# Reshaping a minibinder against an actinomycete toxin

A tryptophan on a β-strand, accompanied by a second tryptophan, acidic loops and a helical stretch, marks this site on a toxin from Actinomycetes. The binder is a helical protein of 63 residues. All structures and binding effects here are inferred by computation, not observed.

Target sequence: MSFFDDDTAQPEEDFDRIEVDMTIKASVEDVWGIVAEPGWWVNDGPVGDHEVTRDEHGYYRVNDPEAGEWLVEKGDEDPMDIVSFRWYPLASDELPEDASTSIEISLSEEGSGIAVHVEESGFSAIAEDDASARSICEDELAMWEVALAAVKAHLEA

Starting binder: SEEEREREYRLFEEAKARMREMLREGVSEEEILDRIERFMRENGFEISLNVLEIDLQLSRRLR

Backbone model:
């Protein structure tokens, strides 16, 4: 019985979830057309097309010349409103079955533009301890900030 | 301990900086993983290959 003493004690959820927001002065249709695509965020730099294929299990494999291959599952969507994804980090042949994070992207009106809200969670599930969870979580936060800034620059240009 | 977790985190940050530098220099990913695993181990932390491969995936994106 492990309710009071767990050998694999989960870290507190300090670094399990991030939220990022960006307001973009563009139509909801233009914003949605980018952020609803699986793996739109994987490249560093300006918004561009990705090579995307769907594997035999239904996952999206998103390929970027510099960022490599990213494995993404697309969940439910309500067009122009909300979409979910899961990111499965590509690791060696011994990927744990639950090694993934959950991503949720939602849009709302804000003034004359669109507020994009990104949540990602589950870093504790892909990390081994608090230090690695913190490290991954902080890299992902920086990634989302750069990715959303690129979309903003693209659509407001 | 809290102090040891903070030291591990700071070593992770240094490891990622080295990883990004090696990516820019064209070092192979296999060599990068080997060097970083050794660096962490020499500083007292055993890190699984899976965690290092995640760090490498993110480092390619954030370099």
């Amino acid at each position: 019985m492990s309710f009071f003493d767990d050998d694999t004690a989960q870290p507190e959820e300090d670094f399990d979830r991030i939220e990022v927001d960006m307001t973009i002065k563009a139509s909801v249709e233009d914003v949605w057309g980018i952020v609803a695509e699986p793996g739109w965020w994987v490249n560093d730099g300006p918004v561009g097309d990705h090579e995307v294929t769907r594997d035999e299990h239904g996952y999206y494999r998103v390929n970027d010349p510099e960022a490599g291959e990213w494995l993404v599952e697309k969940g439910d969507e309500d067009p122009m409103d909300i979409v979910s994804f899961r990111w499965y980090p590509l690791a060696s042949d011994e990927l744990p079955e639950d090694a993934s994070t959950s991503i949720e992207i939602s849009l709302s009106e804000e003034g004359s533009g669109i507020a994009v809200h990104v949540e990602e969670s589950g870093f504790s599930a892909i990390a081994e301890d608090d230090a690695s969870a913190r490290s991954i979580c902080e890299d992902e936060l920086a990634m989302w900030e750069v990715a959303l800034a690129a979309v903003k620059a693209h659509l407001e240009a | 301990s809290e102090e040891e977790r903070e030291r591990e985190y700071r070593l992770f940050e240094e490891a990622k900086a080295r990883m990004r530098e090696m990516l820019r220099e064209g070092v192979s990913e296999e060599e990068i993983l080997d060097r970083i695993e050794r660096f962490m181990r020499e500083n007292g932390f055993e890190i699984s290959l899976n965690v290092l491969e995640i760090d490498l995936q993110l480092s390619r994106r954030l370099r």

Every swap is made in the binder, and each mutant is built from and compared with the best design so far.

## 1. E8F, Y9Q and R60H

Binder Glu8 touches target Ala131 near Asp129, Tyr9 lies against target Arg134, Ser135 and Glu138, and Arg60 hydrogen-bonds to target Ala67's backbone. Computed binding goes down sharply. No reliable pose emerges, and no single swap can be blamed.

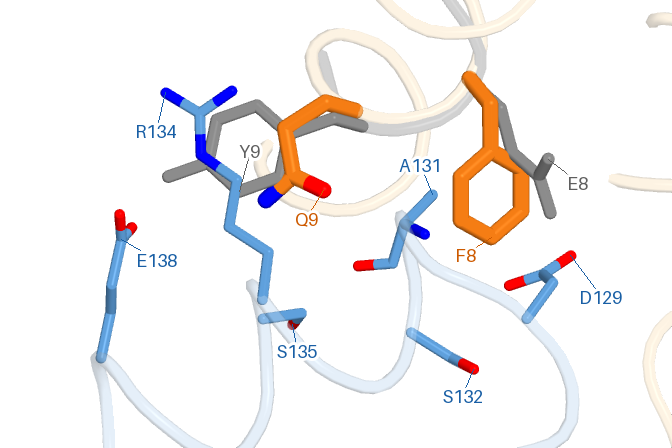
Y9Q and E8F, overlaid on the earlier pose near target Asp129, Ala131, Arg134 and Glu138, with old side chains gray, new ones orange and target residues blue. Here and below, any dashes link polar atoms that lie close in one sampled model; only those that persist from model to model count as bonds in the text.

## 2. R63F

The binder's terminal Arg63 forms a salt bridge with target Glu66. The mutant is predicted to bind worse. Phenylalanine finds no lasting partner, so the lost charge pair is the likely cost.

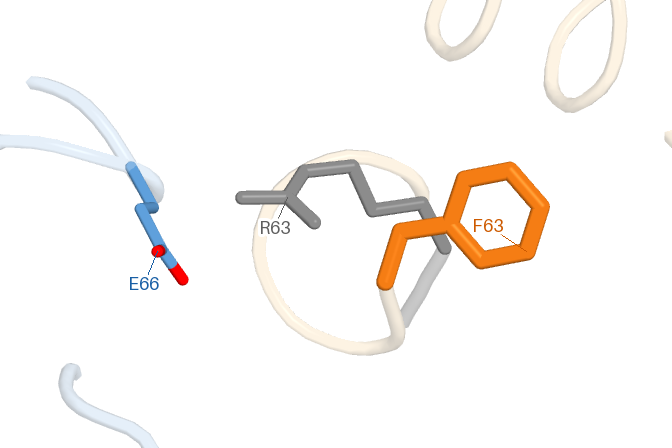
R63F beside target Glu66.

## 3. R5N

Arg5, in the binder's first helix, makes a salt bridge with target Asp130. Replacing it is predicted to improve binding, and the swap is kept. Asparagine only grazes target Asp130 and Ala131, so the contacts leave the gain unexplained.

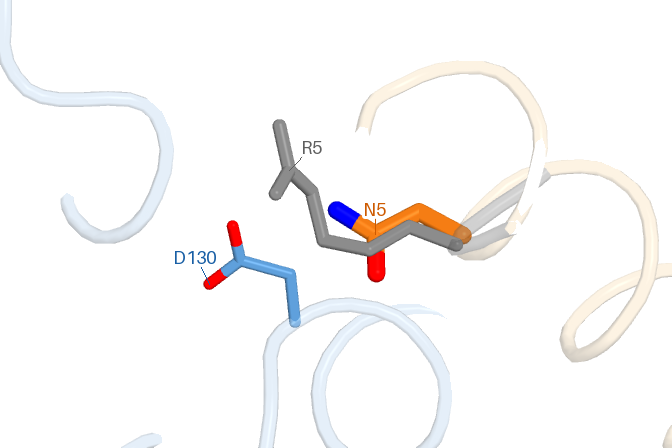
R5N beside target Asp130.

## 4. I54Y and L58R

In the binder's third helix, Ile54 touches target Pro89, Leu90, Ile126 and Ile136, while Leu58's partners include target Trp70, Trp87 and Ile136. The modelled interaction gets much weaker. Arg58 pairs with target Glu120 and Glu140, but Tyr54 loses Pro89 and Leu90 and the binder shifts. Bulk and charge probably disrupt this hydrophobic patch.

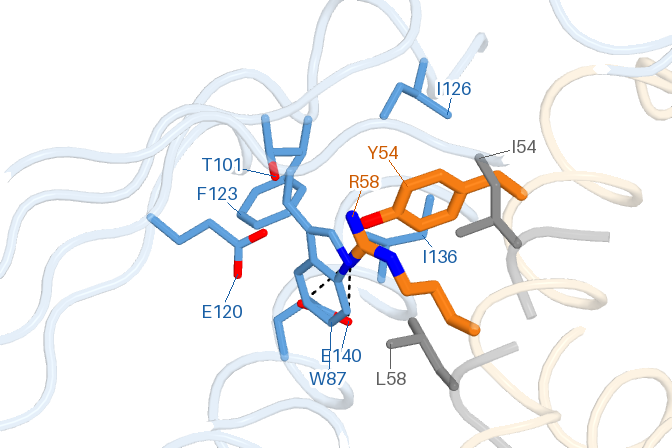
L58R and I54Y among target Trp87, Glu120, Ile126, Ile136 and Glu140.

## 5. Q57K, L58F and L62I

Binder Gln57 hydrogen-bonds to target Trp87 and Pro89's backbone, Leu58 meets both target tryptophans, and Leu62 touches target Asp139, Ala142 and Met143. The combination is computed to be unfavorable. Lys57 loses Trp87, Ile62 loses Ala142, and Phe58 extends to Pro89 and Ile126; any of these could contribute.

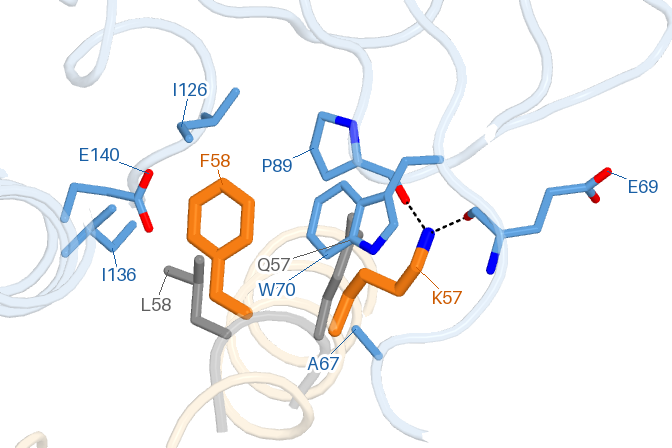
L58F and Q57K near target Glu69, Trp70, Pro89 and Ile126.

## 6. R61I

Binder Arg61 hydrogen-bonds to the target backbone at Trp41, Val42 and Asn43 and rests against Trp70 and Met143. This swap is predicted to impair binding severely. Isoleucine touches only target Ala67 and Met143, and the binder moves, plausibly because a short nonpolar side chain cannot hold the loop backbone.

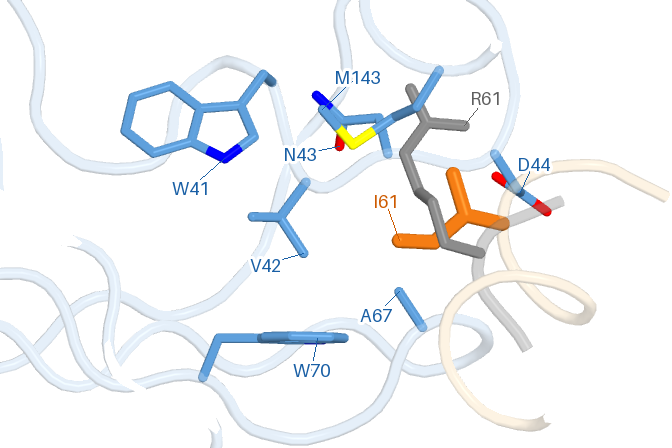
R61I near target Trp41, Val42, Asn43 and Trp70.

## 7. K16Q and R61I

Binder Lys16 bonds to target Ser135 and Asp139; its swap accompanies that of the loop-binding Arg61. Computed binding again falls steeply, now without a dependable pose. R61I alone may account for much of this, leaving K16Q's effect unclear.

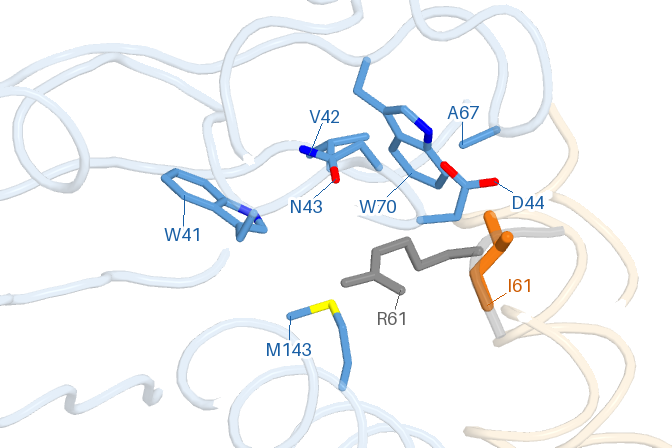
R61I with target Trp41, Asn43, Ala67 and Met143.

## 8. L58F

Binder Leu58 sits among target Trp70, Trp87, Ile136, Asp139 and Glu140. The mutant is predicted to bind far worse. Phenylalanine keeps the same partners, but binder Lys16 and Leu62 lose some packing. The ring may be too bulky, although the contacts hardly explain so large a drop.

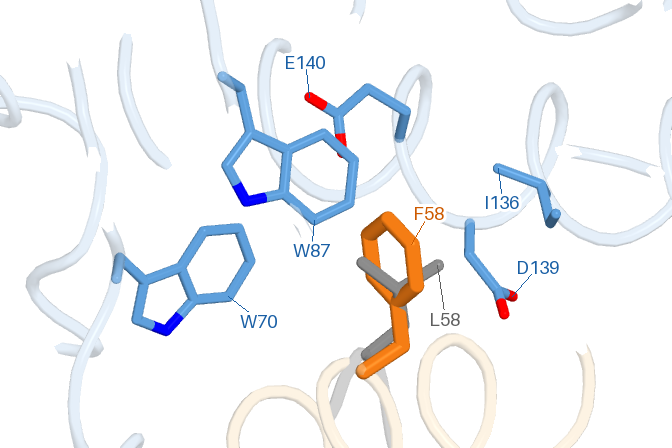
L58F among target Trp70, Trp87 and Ile136.

## 9. E8Q

Binder Glu8 touches target Ala131, close to the like charge of Asp129. Neutralizing it is computed to be unfavorable. Glutamine gains a hydrogen bond to Asp129, while binder Lys16 and Leu62 lose some packing. The local chemistry offers no clear explanation.

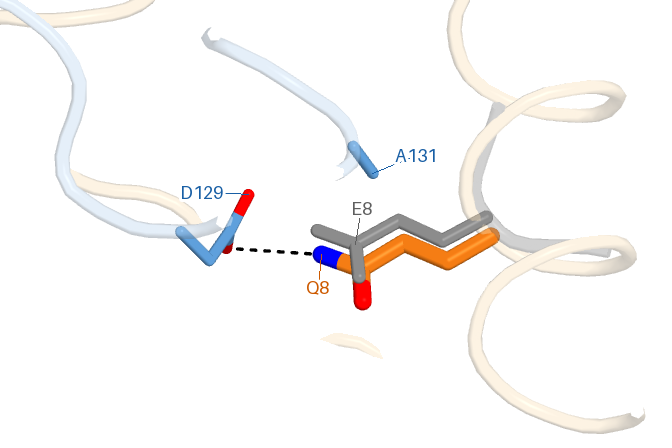
E8Q beside target Asp129 and Ala131.

## 10. E8K and K16A

Binder Glu8 faces target Asp129, and Lys16 engages target Ser135 and Asp139. Predicted binding is essentially unchanged, and neither swap is kept. Lys8 forms a salt bridge with Asp129 while Ala16 loses touch with the target, so a gain may offset a loss.

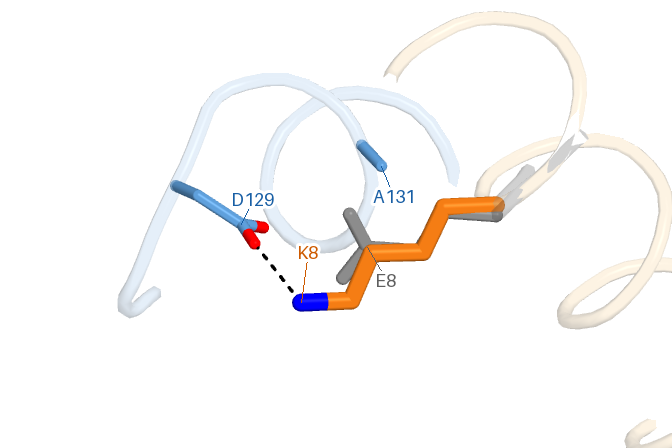
E8K beside target Asp129 and Ala131.

## 11. R61P

Binder Arg61 reaches the target's Trp41–Asn43 backbone. With proline, the modelled interaction becomes far weaker. No credible pose remains; proline cannot donate those hydrogen bonds and may also distort the helix.

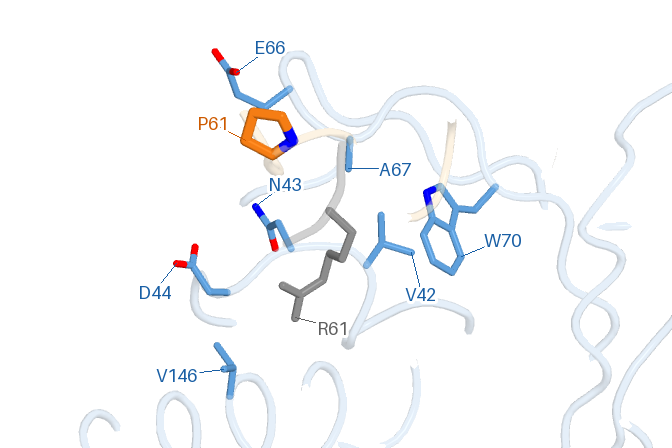
R61P, overlaid on the earlier pose near target Val42, Asn43 and Trp70.

## 12. R61Q

Besides bonding to the loop, binder Arg61 lies against target Val42 and Trp70. Computed binding goes down substantially. Glutamine still bonds to target Trp41 and Asn43 but loses Val42 and Trp70, and binder Gln57 lets go of target Trp87. Hydrogen bonding alone seems insufficient without arginine's length or charge.

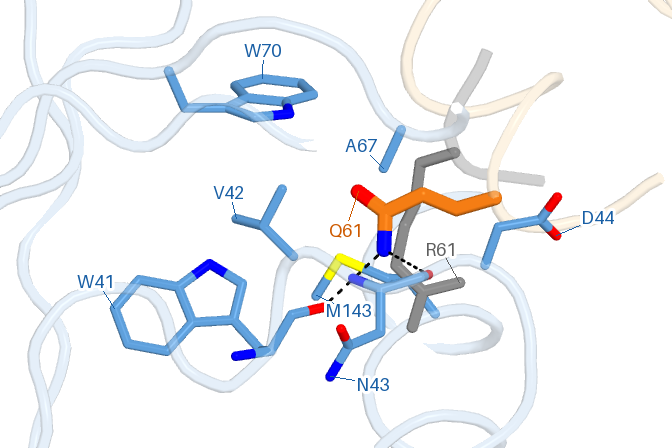
R61Q near target Trp41, Val42, Asn43 and Trp70.

## 13. R61G

This swap removes the binder side chain spanning the target's loop, Trp70 and Met143. It is predicted to impair binding greatly. No trustworthy pose is found, consistent with arginine serving as an anchor.

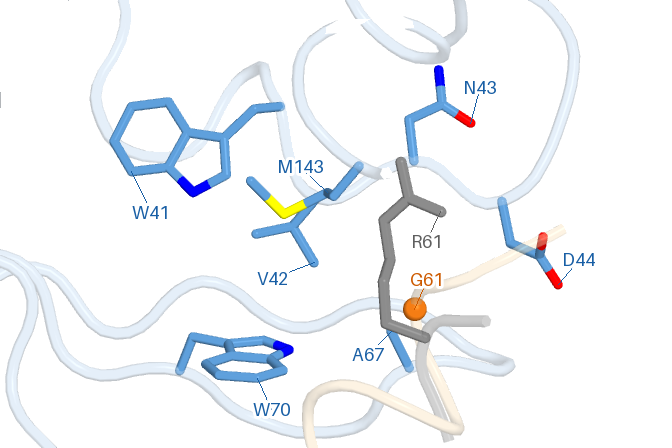
R61G near target Trp41, Asn43, Trp70 and Met143.

## 14. Y9Q and Q57M

Binder Tyr9 hydrogen-bonds to target Glu138, and Gln57 to target Trp87 and Pro89. The pair is computed to be highly unfavorable and yields no reliable pose. Both mutants containing Y9Q fare this way, suggesting a role for tyrosine, though neither isolates it.

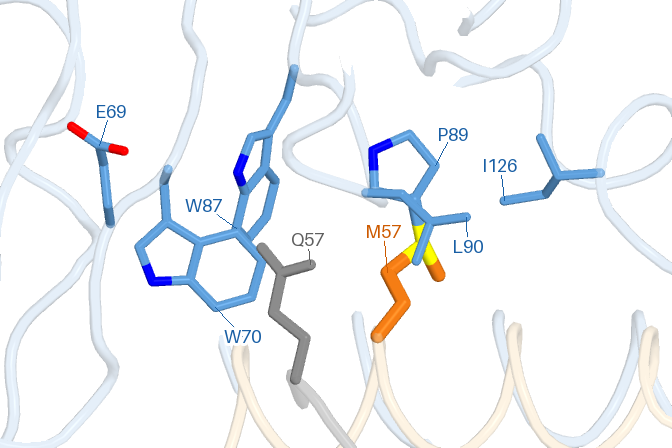
Q57M near target Trp70, Trp87 and Pro89.

## 15. F12T and V51Q

Binder Phe12 lies on target Ala131, Ser132 and Ser135, and Val51 touches target Glu128. The modelled interaction gets stronger, and both swaps are carried forward. Gln51 bonds to Glu128's backbone and reaches Ser132; Thr12 makes only glancing contact, and binder Glu13 gains a bond to Ser135. Polar side chains may suit this polar surface, but the credit cannot be divided.

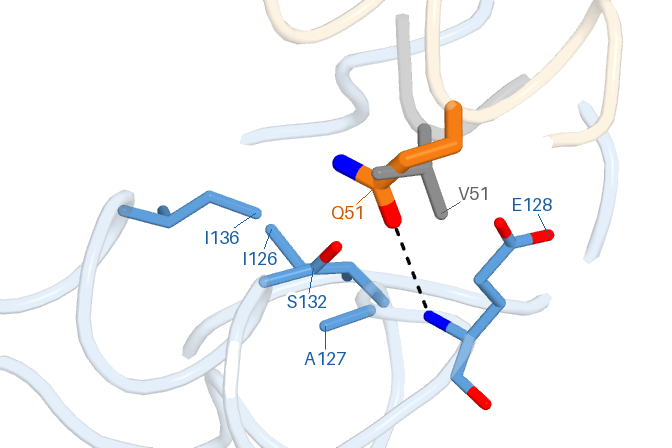
V51Q near target Ile126, Glu128 and Ser132.

## 16. N5E, E8R and D55F

Binder Asn5 brushes target Ala131, Glu8 sits near target Asp129, and Asp55 has no lasting contact. The mutant is predicted to bind better and becomes the best design so far. Arg8 pairs with Asp129, and Phe55 covers target Ser132 and Ile136. Together these may outweigh placing Glu5 near target Asp130.

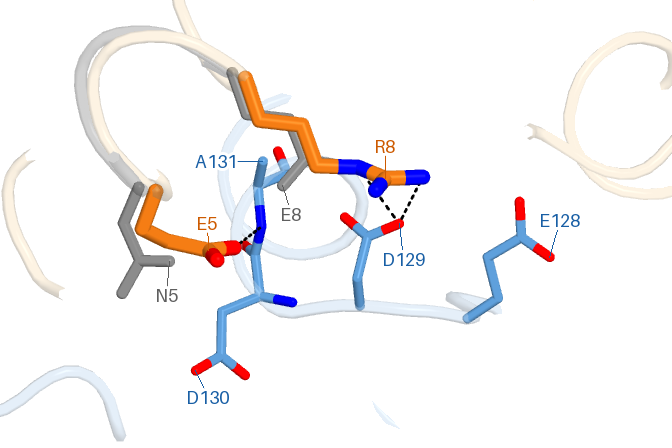
E8R and N5E near target Asp129, Asp130 and Ala131.

## 17. I47V

Ile47, in a binder loop, only skims target Glu128. Computed binding stays about level, and the swap is dropped. Valine is just as peripheral, which probably explains the indifference.

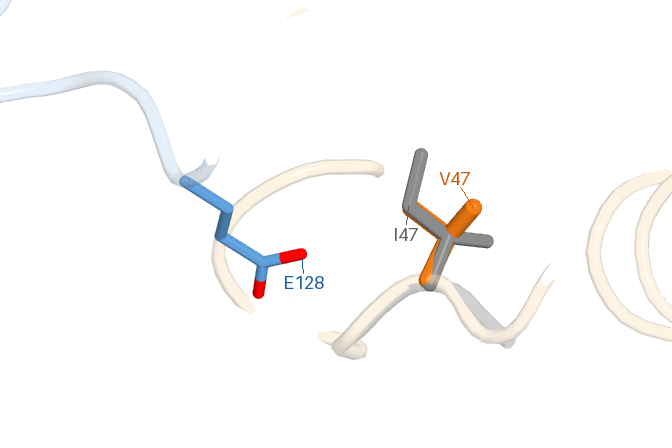
I47V beside target Glu128.

## 18. Q51I, I54R and R61W

Binder Gln51 bonds to the target backbone at Ile126 and Glu128, Ile54 occupies the hydrophobic patch, and Arg61 holds the Trp41 loop. These swaps are predicted to impair binding. Ile51 loses its hydrogen bonds, and Arg54 turns toward target Glu120 and Glu140. Trp61 keeps a bond to target Trp41 and reaches Val146 and Ala147, perhaps partly replacing arginine, though its separate effect is unknown.

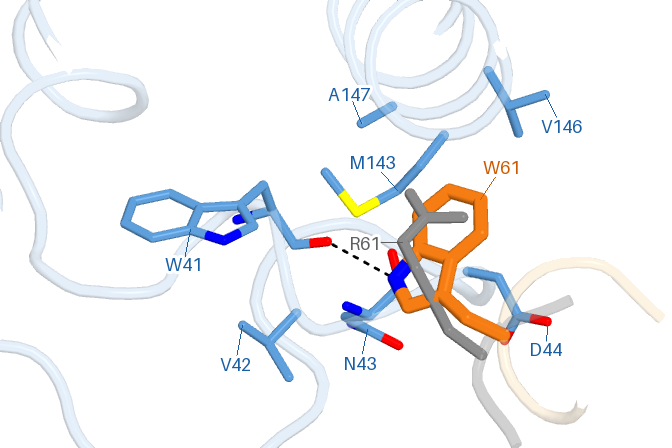
R61W near target Trp41, Met143, Val146 and Ala147.

## 19. R8K, L58I and L62W

Binder Arg8 pairs with target Asp129, Leu58 touches target Trp87 and Ile136, and Leu62 touches target Asp139. The modelled interaction is about as strong as before, so the swaps are not adopted. Lys8 and Ile58 preserve those contacts, as their similar chemistry would suggest. Trp62 moves onto target Ala142, Met143 and Val146 without evident net benefit.

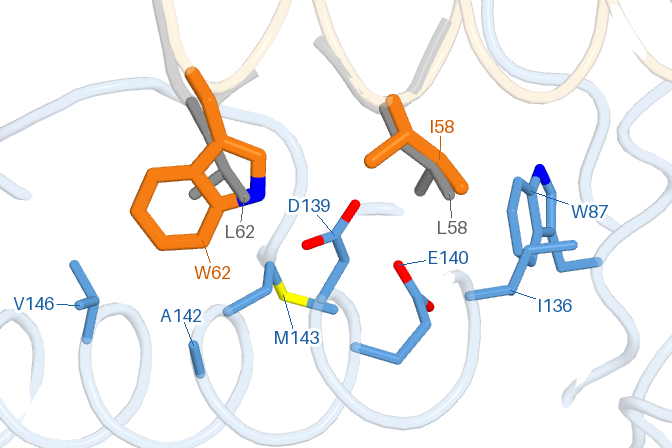
L58I and L62W near target Trp87, Ile136, Met143 and Val146.

## What the target wants from a binder

The best design overall is mutant 16, which carries R5E, E8R, F12T, V51Q and D55F. It is predicted to bind far better than the start, with a confidently modelled interface.

Final binder: SEEEEERRYRLTEEAKARMREMLREGVSEEEILDRIERFMRENGFEISLNQLEIFLQLSRRLR

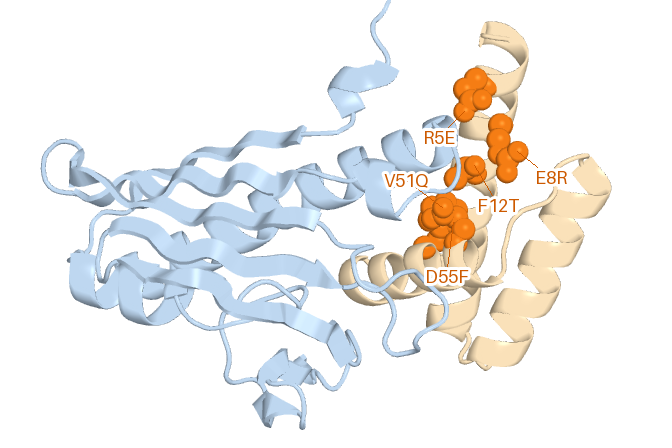
The final complex, with the target pale blue, the binder pale orange and side chains that differ from the start as orange spheres.

The predictions favor an interface centered on the binder's third helix. Arginine at 61 ties the target's Trp41–Asn43 backbone to contacts with Trp70 and Met143, and every lone replacement tried causes a large predicted loss. Medium aliphatic side chains at 54 and 58 suit the patch around target Trp87, Pro89 and Ile136, with Gln57 supplying hydrogen bonds beside them. Arg63 appears useful opposite target Glu66.

On evidence from combined swaps, the models also favor glutamine at 51, phenylalanine at 55, a positive charge at 8 facing target Asp129, and retaining Tyr9 against target Glu138. Binder positions 5, 12 and 47 appear to need little direct contact.

The predictions argue against shortening Arg61, putting phenylalanine at 58, or placing arginine in the hydrophobic patch. On this acidic target, a new salt bridge does not by itself ensure better computed binding.